An arginine on a helix near the C-terminus is the most distinctive residue of this site, a long, positively charged side chain lying just beyond a run of glutamates. The target is a putative pterin-4-alpha-carbinolamine dehydratase from Actinomycetota, and the binder is an antibody Fv, numbered sequentially along each chain. All structures and outcomes described here are computed predictions, and none has been tested by experiment.

Target sequence: MAVLSNDQVDAALPNLPGWERAAGALRRSVKFPTFLDGIDAVRRVAEFAEEKDHHPDIDIRWRTVTFALVTHAAGGITEKDVQMAEEINRILSD

Starting design: VH: EVQLVESGGGLVKPGGSLKLSCAASGFTLSSHPMSWVRQTPEKRLELVAHINQDGDKKYYPDTVKGRFTISRDNAKNTLYLQMSSLKSEDTAMYYCTRGLRTTNLMVYWGQGTTLTVSS VL: DIVMTQSHKFMSTSVGDRVSITCKASQDLIGLLAWYQQRPGQSPKLLIYSAMSRDTGVPDRFTGSGSGTDFTFTISSVQAEDLAVYYCQQTLLFPRTFGGGTKLEIK

In silico complex, binder last:
């Protein structure tokens, strides 16, 4: 699994609304209307992450959930992280 | 239920102009990215216009840039494609498509309206 | 612009067969590839996004695979209703270009 260059990651960002490259990872923060809405979103993301065996770091602060994606085994951002970011966006669009 | 209904297609001479409409229902049009995609008689698909969710960025491939303009009327919940300087190669079925709020994937498609550019 | 190539314009198969349709990109797509189905007389329908993720309601027999520049769409057991043209689309860079399509004919 190849680590993406910063230029490759930056090329993908326009197709990943809400995501940014930060601290060597892809990161998105979302504020939900209620705490339970955020928990439901995390549950749905977790189900997909288990299916694909690729997991974001998830930080929950009341109604704000932050997702961070990096492929630790590769030492950087890979296309798995980009694909997971698109899926998270699709889940959050529901 | 999300629905997209295109209209305004017809027969136009080369050099002519035509405005296509896409009436949206079941959602607020200004909350989603929208596109026009055409399908040629040879069944090739080509994205010809895109407007982002906020409406402040519009994109066109070089094949139509300067001739086509995408716009929307939020009060009428309607998307438009203004076409000018039409060429025979613009002959196609024109589809209106909608993405999800946070993605540009073309999840919803209308049934299309046909433009024929012929002498 | 990114050129998307589907090398087979036509493929013939039978109900119950496994069929695979290929798509090649002129540059690395970073996994941002979609597949669409267009049945006769209908508009295109999204089946697969992010190279391998099925859209809501898409049957399990439809799968996507591949990475980099080489992508494959597979129907594990073809059904009569799968008669359609299948298009790949890169979703990395504007304009988000389509492949030329592969028409699947059912014997």
């Amino acid at each position: 699994m190849a680590v993406l260059s910063n230029d490759q990651v930056d090329a993908a960002l326009p197709n990943l609304p809400g995501w940014e490259r930060a601290a060597g990872a892809l990161r998105r923060s979302v504020k939900f209307p209620t705490f339970l809405d955020g928990i439901d979103a995390v549950r749905r993301v977790a189900e997909f992450a288990e299916e694909k065996d690729h997991h974001p770091d998830i930080d929950i602060r009341w109604r704000t959930v932050t997702f961070a994606l990096v492929t630790h085994a590769a030492g950087g951002i890979t296309e798995k992280d980009v694909q997971m970011a698109e899926e998270i966006n699709r889940i959050l669009s529901d | 239920e999300v629905q997209l209904v295109e209209s305004g297609g017809g027969l136009v001479k080369p050099g002519g102009s035509l405005k296509l409409s896409c009436a949206a229902s079941g959602f607020t049009l200004s909350s989603h990215p929208m596109s026009w995609v055409r399908q040629t008689p040879e069944k090739r698909l080509e994205l010809v216009a895109h407007i982002n969710q906020d409406g402040d960025k519009k994109y066109y491939p070089d094949t139509v840039k300067g001739r086509f303009t995408i716009s929307r009327d939020n009060a009428k919940n309607t998307l438009y494609l203004q076409m000018s300087s039409l060429k025979s190669e613009d002959t196609a079925m024109y589809y209106c498509t909608r993405g999800l709020r946070t993605t540009n994937l073309m999840v919803y498609w209308g049934q299309g309206t046909t433009l024929t550019v012929s002498s | 612009d990114i050129v998307m190539t589907q090398s087979h314009k036509f493929m013939s198969t039978s109900v119950g067969d496994r069929v695979s349709i290929t798509c090649k990109a002129s540059q690395d797509l970073i996994g941002l590839l979609a597949w669409y189905q267009q049945r006769p007389g209908q508009s295109p329908k999204l089946l697969i996004y992010s190279a391998m993720s099925r859209d809501t309601g898409v049957p399990d027999r439809f799968t996507g695979s591949g990475s980099g520049t080489d992508f494959t769409f597979t129907i594990s057991s073809v059904q009569a209703e799968d008669l359609a043209v299948y298009y790949c689309q890169q979703t990395l860079l504007f304009p988000r270009t389509f492949g030329g399509g592969t028409k699947l004919e059912i014997k």

In the starting design, target Arg90 forms a salt bridge with light-chain Asp55 and lies against light-chain Tyr49 and heavy-chain Leu100. The light chain follows the same target helix back to Glu79 and also reaches an N-terminal stretch that includes Ala12 and Asn15. The heavy chain uses CDR-H3 to engage target Asn89 and Ser93. This design is the first baseline, and a variant replaces the baseline only when it is predicted to bind better.

With light-chain L92P, predicted binding to the target drops. Leu92 in CDR-L3 rests against target Ala12 and hydrogen-bonds through its backbone to target Asn15. The variant cannot be placed reliably on the target, so its contacts are unknown. Proline has less reach than leucine and restricts the backbone, and either effect could disturb this part of the loop. Leucine is retained.

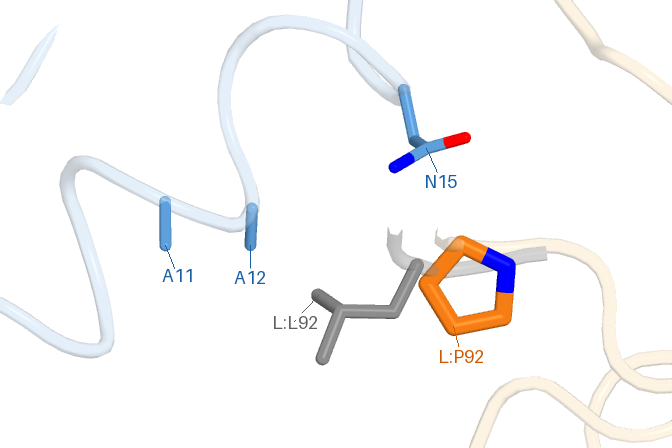
Light-chain L92P is shown with the old side chain in gray, the new one in orange, and target Ala11, Ala12 and Asn15 in blue. Here and below, any dashes link polar atoms that lie close in one sampled model; some don't hold up in repeat predictions, and the text doesn't count them.

The modelled interaction of the variant combining light-chain G31H, S50N and D55Q loses a great deal of strength against the baseline. The backbones of light-chain Gly31 and Ser50 originally hydrogen-bond to target Gln83, Ser50 also bonds to target Glu86, and Asp55 pairs with target Arg90. No dependable structure of the complex emerges. Larger side chains may crowd the helix while neutral glutamine gives up the salt bridge, but the effects cannot be separated. All three substitutions are discarded.

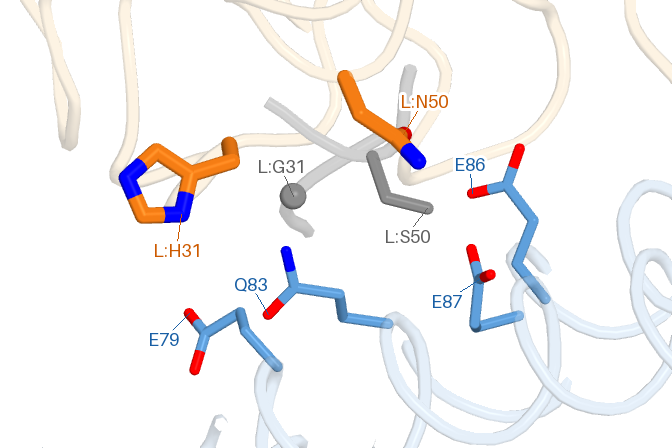
Light-chain S50N and G31H are shown with target Glu79, Gln83, Glu86 and Glu87.

Light-chain Y49D is considered next, and it is predicted to hurt binding severely. The framework tyrosine hydrogen-bonds to target Glu87 and lies against both that residue and Arg90. With aspartate, the binding geometry is uncertain. A likely explanation is that the substitution removes a broad packing surface and brings a negative charge close to target Glu86 and Glu87. The baseline stands.

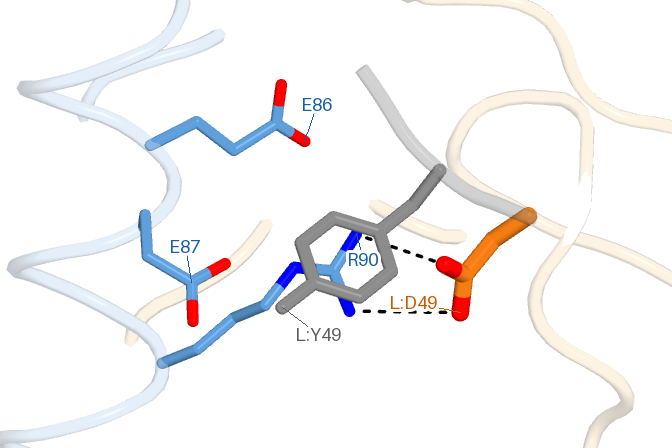
Light-chain Y49D is shown with target Glu86, Glu87 and Arg90.

For the light-chain D55E variant, the computed strength of binding stays about the same. Glutamate preserves the salt bridge from CDR-L2 to target Arg90, and light-chain Tyr49 gains a hydrogen bond to that arginine without evident benefit. The flexible arginine appears to accommodate an acid of either length. Aspartate is kept.

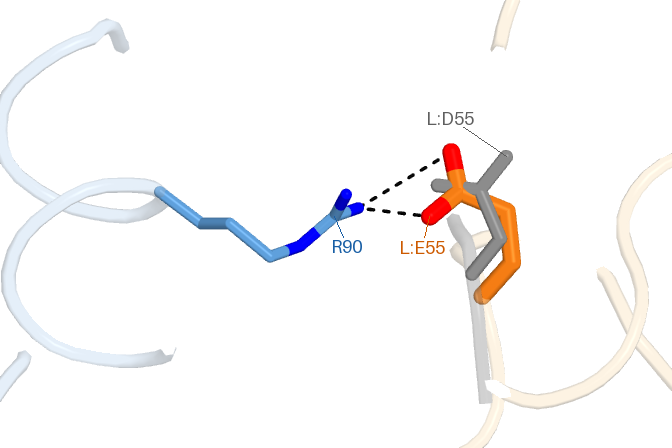
Light-chain D55E is shown with target Arg90.

When the binder is altered by light-chain R96A, its predicted grip on the target is greatly loosened. Arg96 in CDR-L3 hydrogen-bonds to target Asn15, whereas the alanine variant has no well-defined bound arrangement. Alanine removes both the polar group and most of the side chain, so the loss may reflect missing bulk as much as the missing bond. The substitution is rejected.

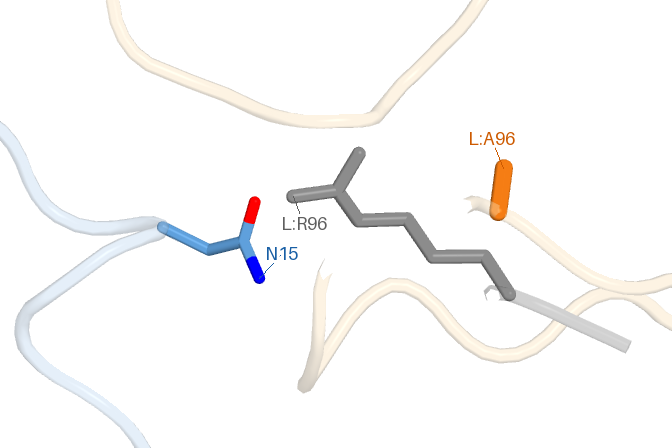
Light-chain R96A is shown with target Asn15.

With light-chain L32V, modelled binding falls. Leu32 in CDR-L1 makes a hydrophobic contact with target Val82, and the variant's position is too uncertain to show what replaces it. Valine is shorter and branches next to the backbone, so it may fail to reach the same surface. Leucine stays.

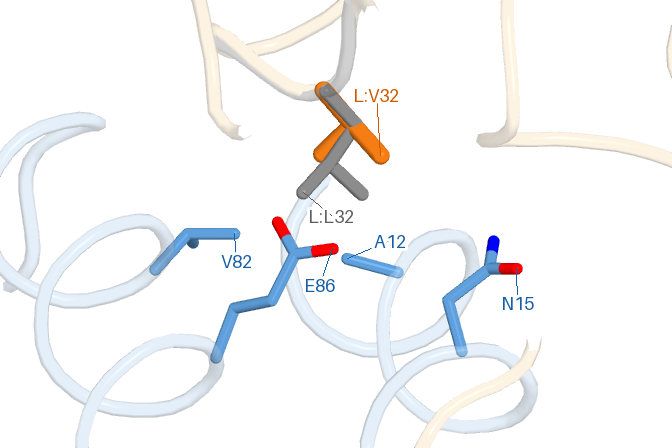
Light-chain L32V is shown with target Ala12, Asn15, Val82 and Glu86.

The predicted interaction of the light-chain F94P variant gains strength over the baseline. Neither phenylalanine nor proline touches the target consistently in this comparison, but light-chain Leu32 now packs against target Asn15. The benefit may be indirect, with proline holding CDR-L3 in a shape that lets nearby residues settle closer. This variant becomes the baseline.

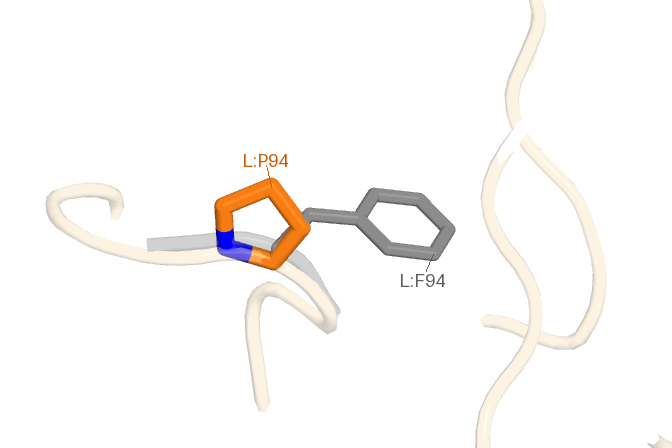
Light-chain F94P is shown with no target residue close enough to be drawn.

The next substitution, light-chain L93T, is expected to hurt binding. Leucine at this CDR-L3 position only grazes target Ala11, and threonine makes no persistent contact. So small a difference in contacts does not readily explain the decline. The baseline is unchanged.

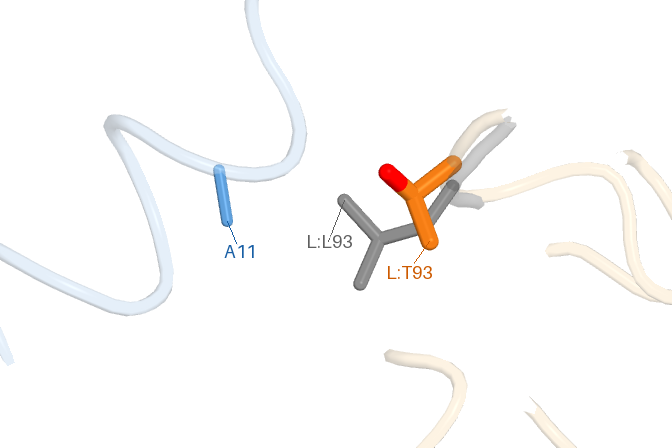
Light-chain L93T is shown with target Ala11.

For the heavy-chain P33F variant, predicted binding persists at about the baseline level. Pro33 in CDR-H1 has no stable contact with the target, while phenylalanine reaches target Pro17. Aromatic rings often pack well against proline, but this added contact brings no clear advantage, and the substitution is not adopted.

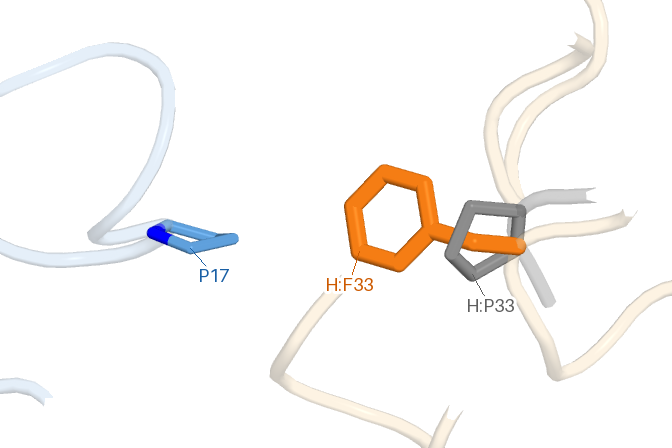
Heavy-chain P33F is shown with target Pro17.

Altering the binder by light-chain Y49F tightens its computed grip on the target. Removing the hydroxyl eliminates the hydrogen bond to target Glu87, yet the ring still lies against Glu87 and Arg90 and now meets Glu86 as well. Light-chain Leu32 also gains contact with target Ala12. Taken with the aspartate result, this suggests that the ring matters more than the hydrogen bond, probably because it covers the aliphatic stems of these charged side chains. Y49F is carried forward.

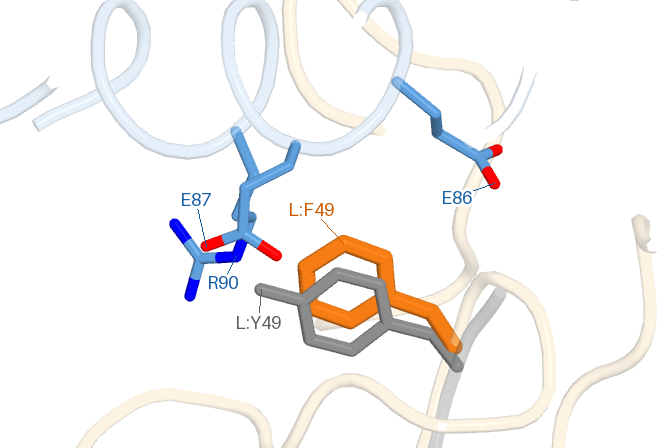
Light-chain Y49F is shown with target Glu86, Glu87 and Arg90.

With heavy-chain T102Y, predicted binding rises. Thr102 in CDR-H3 packs against target Asn89 and uses its hydroxyl to bond to target Ser93 and the Asn89 backbone. Tyrosine gives up those side-chain bonds but keeps the ones from its own backbone to Asn89 and Ser93, and it spreads across target Arg28, Asn89, Leu92 and Ser93. The broader packing appears to outweigh the lost polar contacts. T102Y joins the baseline.

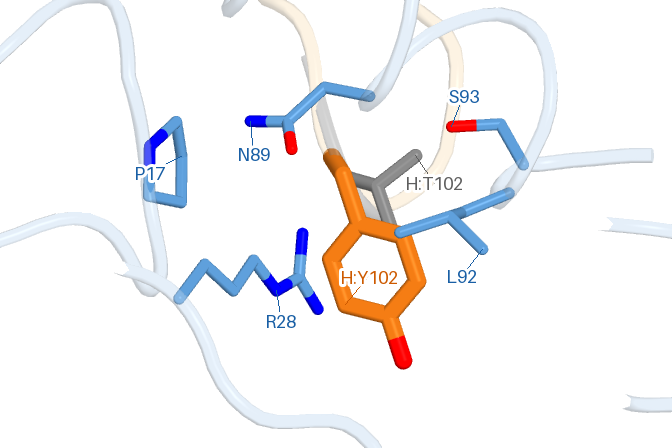
Heavy-chain T102Y is shown with target Pro17, Arg28, Asn89, Leu92 and Ser93.

The modelled interaction of the variant carrying heavy-chain Y102E and L105A with light-chain L32I is far weaker than that of the baseline. Beforehand, heavy-chain Tyr102 covers the patch around target Asn89, heavy-chain Leu105 meets target Glu86, and light-chain Leu32 contacts target Ala12, Asn15 and Val82. The variant yields no trustworthy placement. Exchanging a ring for a charge, shortening one leucine and moving the branch point of another could each damage packing, and no single cause can be assigned. None of the substitutions is kept.

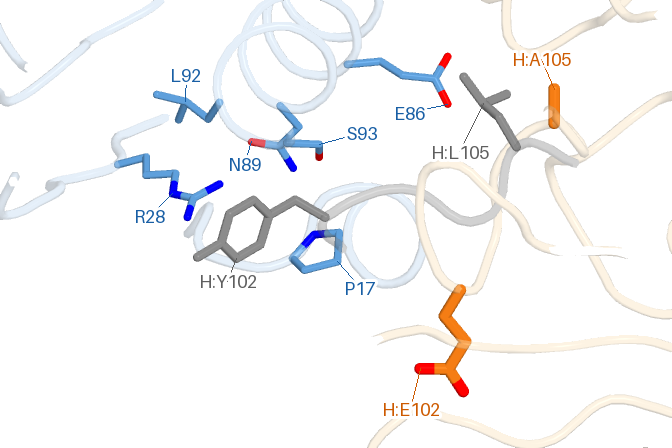
Heavy-chain Y102E and L105A are shown laid onto the earlier design's pose, with target Pro17, Arg28, Glu86, Asn89, Leu92 and Ser93.

Light-chain I30V, F49Y and L92Y are examined together, and the combination is predicted to help binding. In the light chain, Val30 keeps isoleucine's contacts with target Leu4 and Gln8 but loses those with Glu79 and Val82. The restored Tyr49 no longer packs against target Glu86 but hydrogen-bonds to Glu87 and Arg90. Tyr92 preserves leucine's packing against target Ala11 and Ala12 and its backbone bond to Asn15, while adding a hydrogen bond to the backbone of target Gln8. The new polar contacts may contribute, although the gain belongs to the set, and phenylalanine was favored at position 49 when compared alone. All three substitutions enter the baseline.

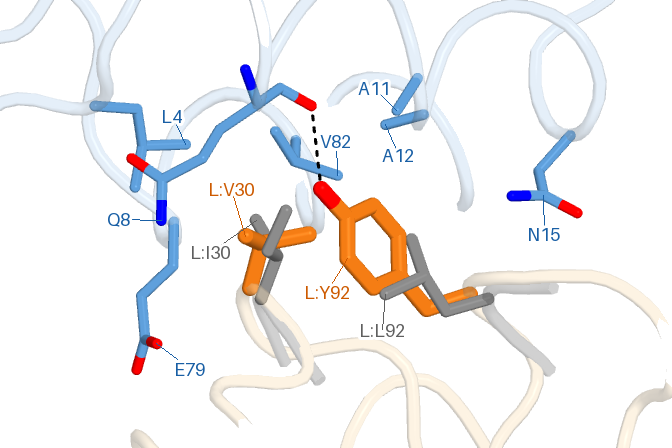
Light-chain I30V and L92Y are shown with target Leu4, Gln8, Ala11, Ala12, Asn15, Glu79 and Val82.

For heavy-chain P33F on this newer baseline, the computed strength of binding again holds roughly steady. Phenylalanine reaches target Pro17 where proline had no lasting contact, while light-chain Tyr49 loses its hydrogen bond to target Arg90. The two changes might offset each other, but the earlier neutral result suggests that this ring contact simply adds little. Proline remains.

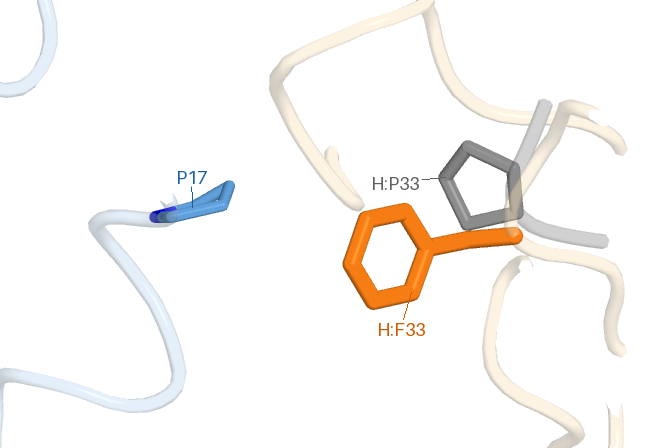
Heavy-chain P33F is shown beside target Pro17.

When the binder is altered by heavy-chain N104Y, its predicted grip loosens. Asn104 in CDR-H3 brushes target Pro14 and Asn15, whereas tyrosine makes only a glancing contact with Pro14. Neighboring heavy-chain Leu105 also loses its packing against target Glu86. The large ring may shift the loop without finding a useful surface of its own, and it is not retained.

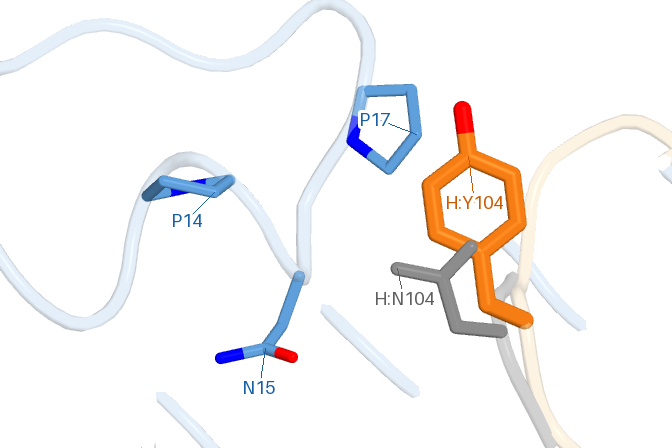
Heavy-chain N104Y is shown with target Pro14, Asn15 and Pro17.

With heavy-chain N104P and light-chain L93T and R96M together, modelled binding rises. Heavy-chain Pro104 packs against target Asn15, which asparagine only skimmed. Light-chain Thr93 turns a marginal contact with target Ala11 into packing and a hydrogen bond to its backbone. Light-chain Met96 loses arginine's bond to target Asn15 and makes only faint contact with it.

The surrounding interface also adjusts, with heavy-chain Tyr102 reaching target Pro17. In the light chain, Val30 exchanges target Gln8 for Glu79, Leu32 exchanges target Asn15 for Gln83, and Tyr92 loses its backbone bond to target Asn15. No substitution can be credited individually. L93T was unfavorable alone, so its effect may depend on its neighbors, and methionine may preserve bulk that alanine lacked at light-chain position 96. The combination becomes the baseline.

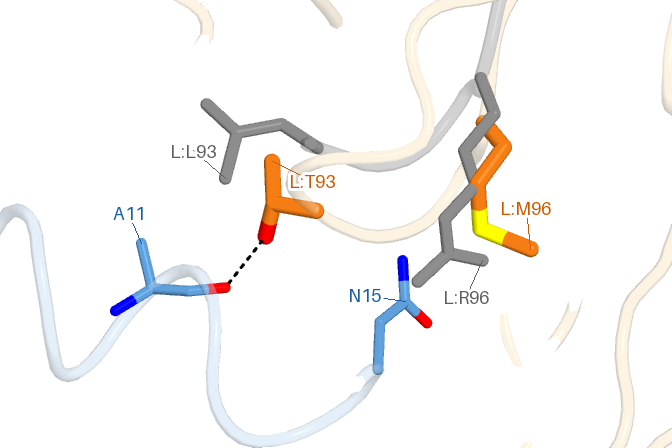
Light-chain L93T and R96M are shown with target Ala11 and Asn15.

The predicted interaction of the light-chain S53N variant keeps about the strength of the baseline. Ser53 in CDR-L2 lies at the limit of contact with target Phe48 and Lys52, while the longer asparagine packs against Phe48 and hydrogen-bonds to Lys52. Competition from water may explain why such a polar contact yields little. Serine is kept.

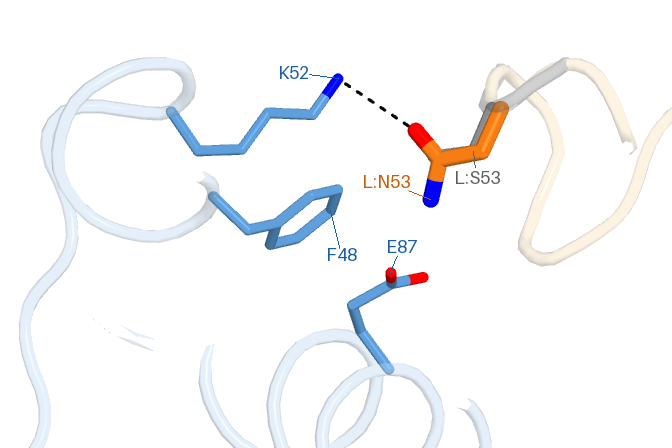
Light-chain S53N is shown with target Phe48, Lys52 and Glu87.

The best design overall carries heavy-chain T102Y and N104P with light-chain I30V, L92Y, L93T, F94P and R96M, and light-chain position 49 is back to its original tyrosine. It is predicted to bind far better than the starting design, and its interface is modelled with confidence.

Final design: VH: EVQLVESGGGLVKPGGSLKLSCAASGFTLSSHPMSWVRQTPEKRLELVAHINQDGDKKYYPDTVKGRFTISRDNAKNTLYLQMSSLKSEDTAMYYCTRGLRYTPLMVYWGQGTTLTVSS VL: DIVMTQSHKFMSTSVGDRVSITCKASQDLVGLLAWYQQRPGQSPKLLIYSAMSRDTGVPDRFTGSGSGTDFTFTISSVQAEDLAVYYCQQTYTPPMTFGGGTKLEIK

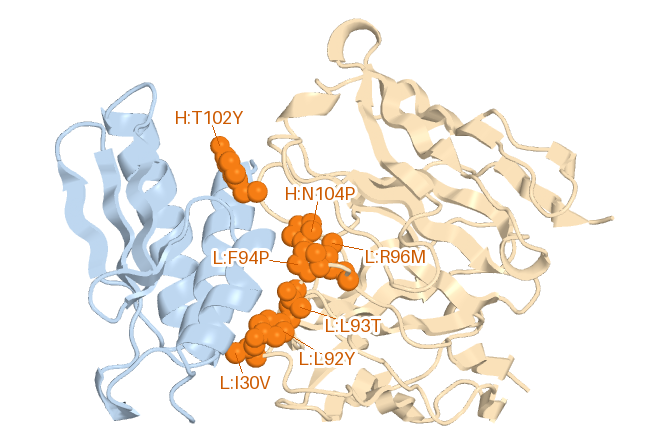
The whole final complex is shown with the target in pale blue, the binder in pale orange, and the side chains that differ from the start as orange spheres.

Along the target helix bearing Arg90, the predictions favor an aromatic ring at light-chain position 49 and a tyrosine at heavy-chain position 102, where it covers target Asn89, Leu92 and Ser93. Leucine is preferred at light-chain position 32, against target Val82. Either acid serves at light-chain position 55 opposite Arg90, and small residues at light-chain positions 31 and 50 appear to suit the close backbone approach to target Gln83, although that charge and those small sizes were only removed together.

Along the target stretch from Gln8 to Asn15, the predictions favor proline at light-chain position 94 and a long side chain at 96. Light-chain Val30, Tyr92 and Thr93 and heavy-chain Pro104 are supported only as members of their combinations. In the light chain, the predictions argue against aspartate at 49, proline at 92, alanine at 96 and valine at 32, and in the heavy chain against tyrosine at 104. Reaching outward from heavy-chain position 33 or light-chain position 53 adds contacts with little predicted return.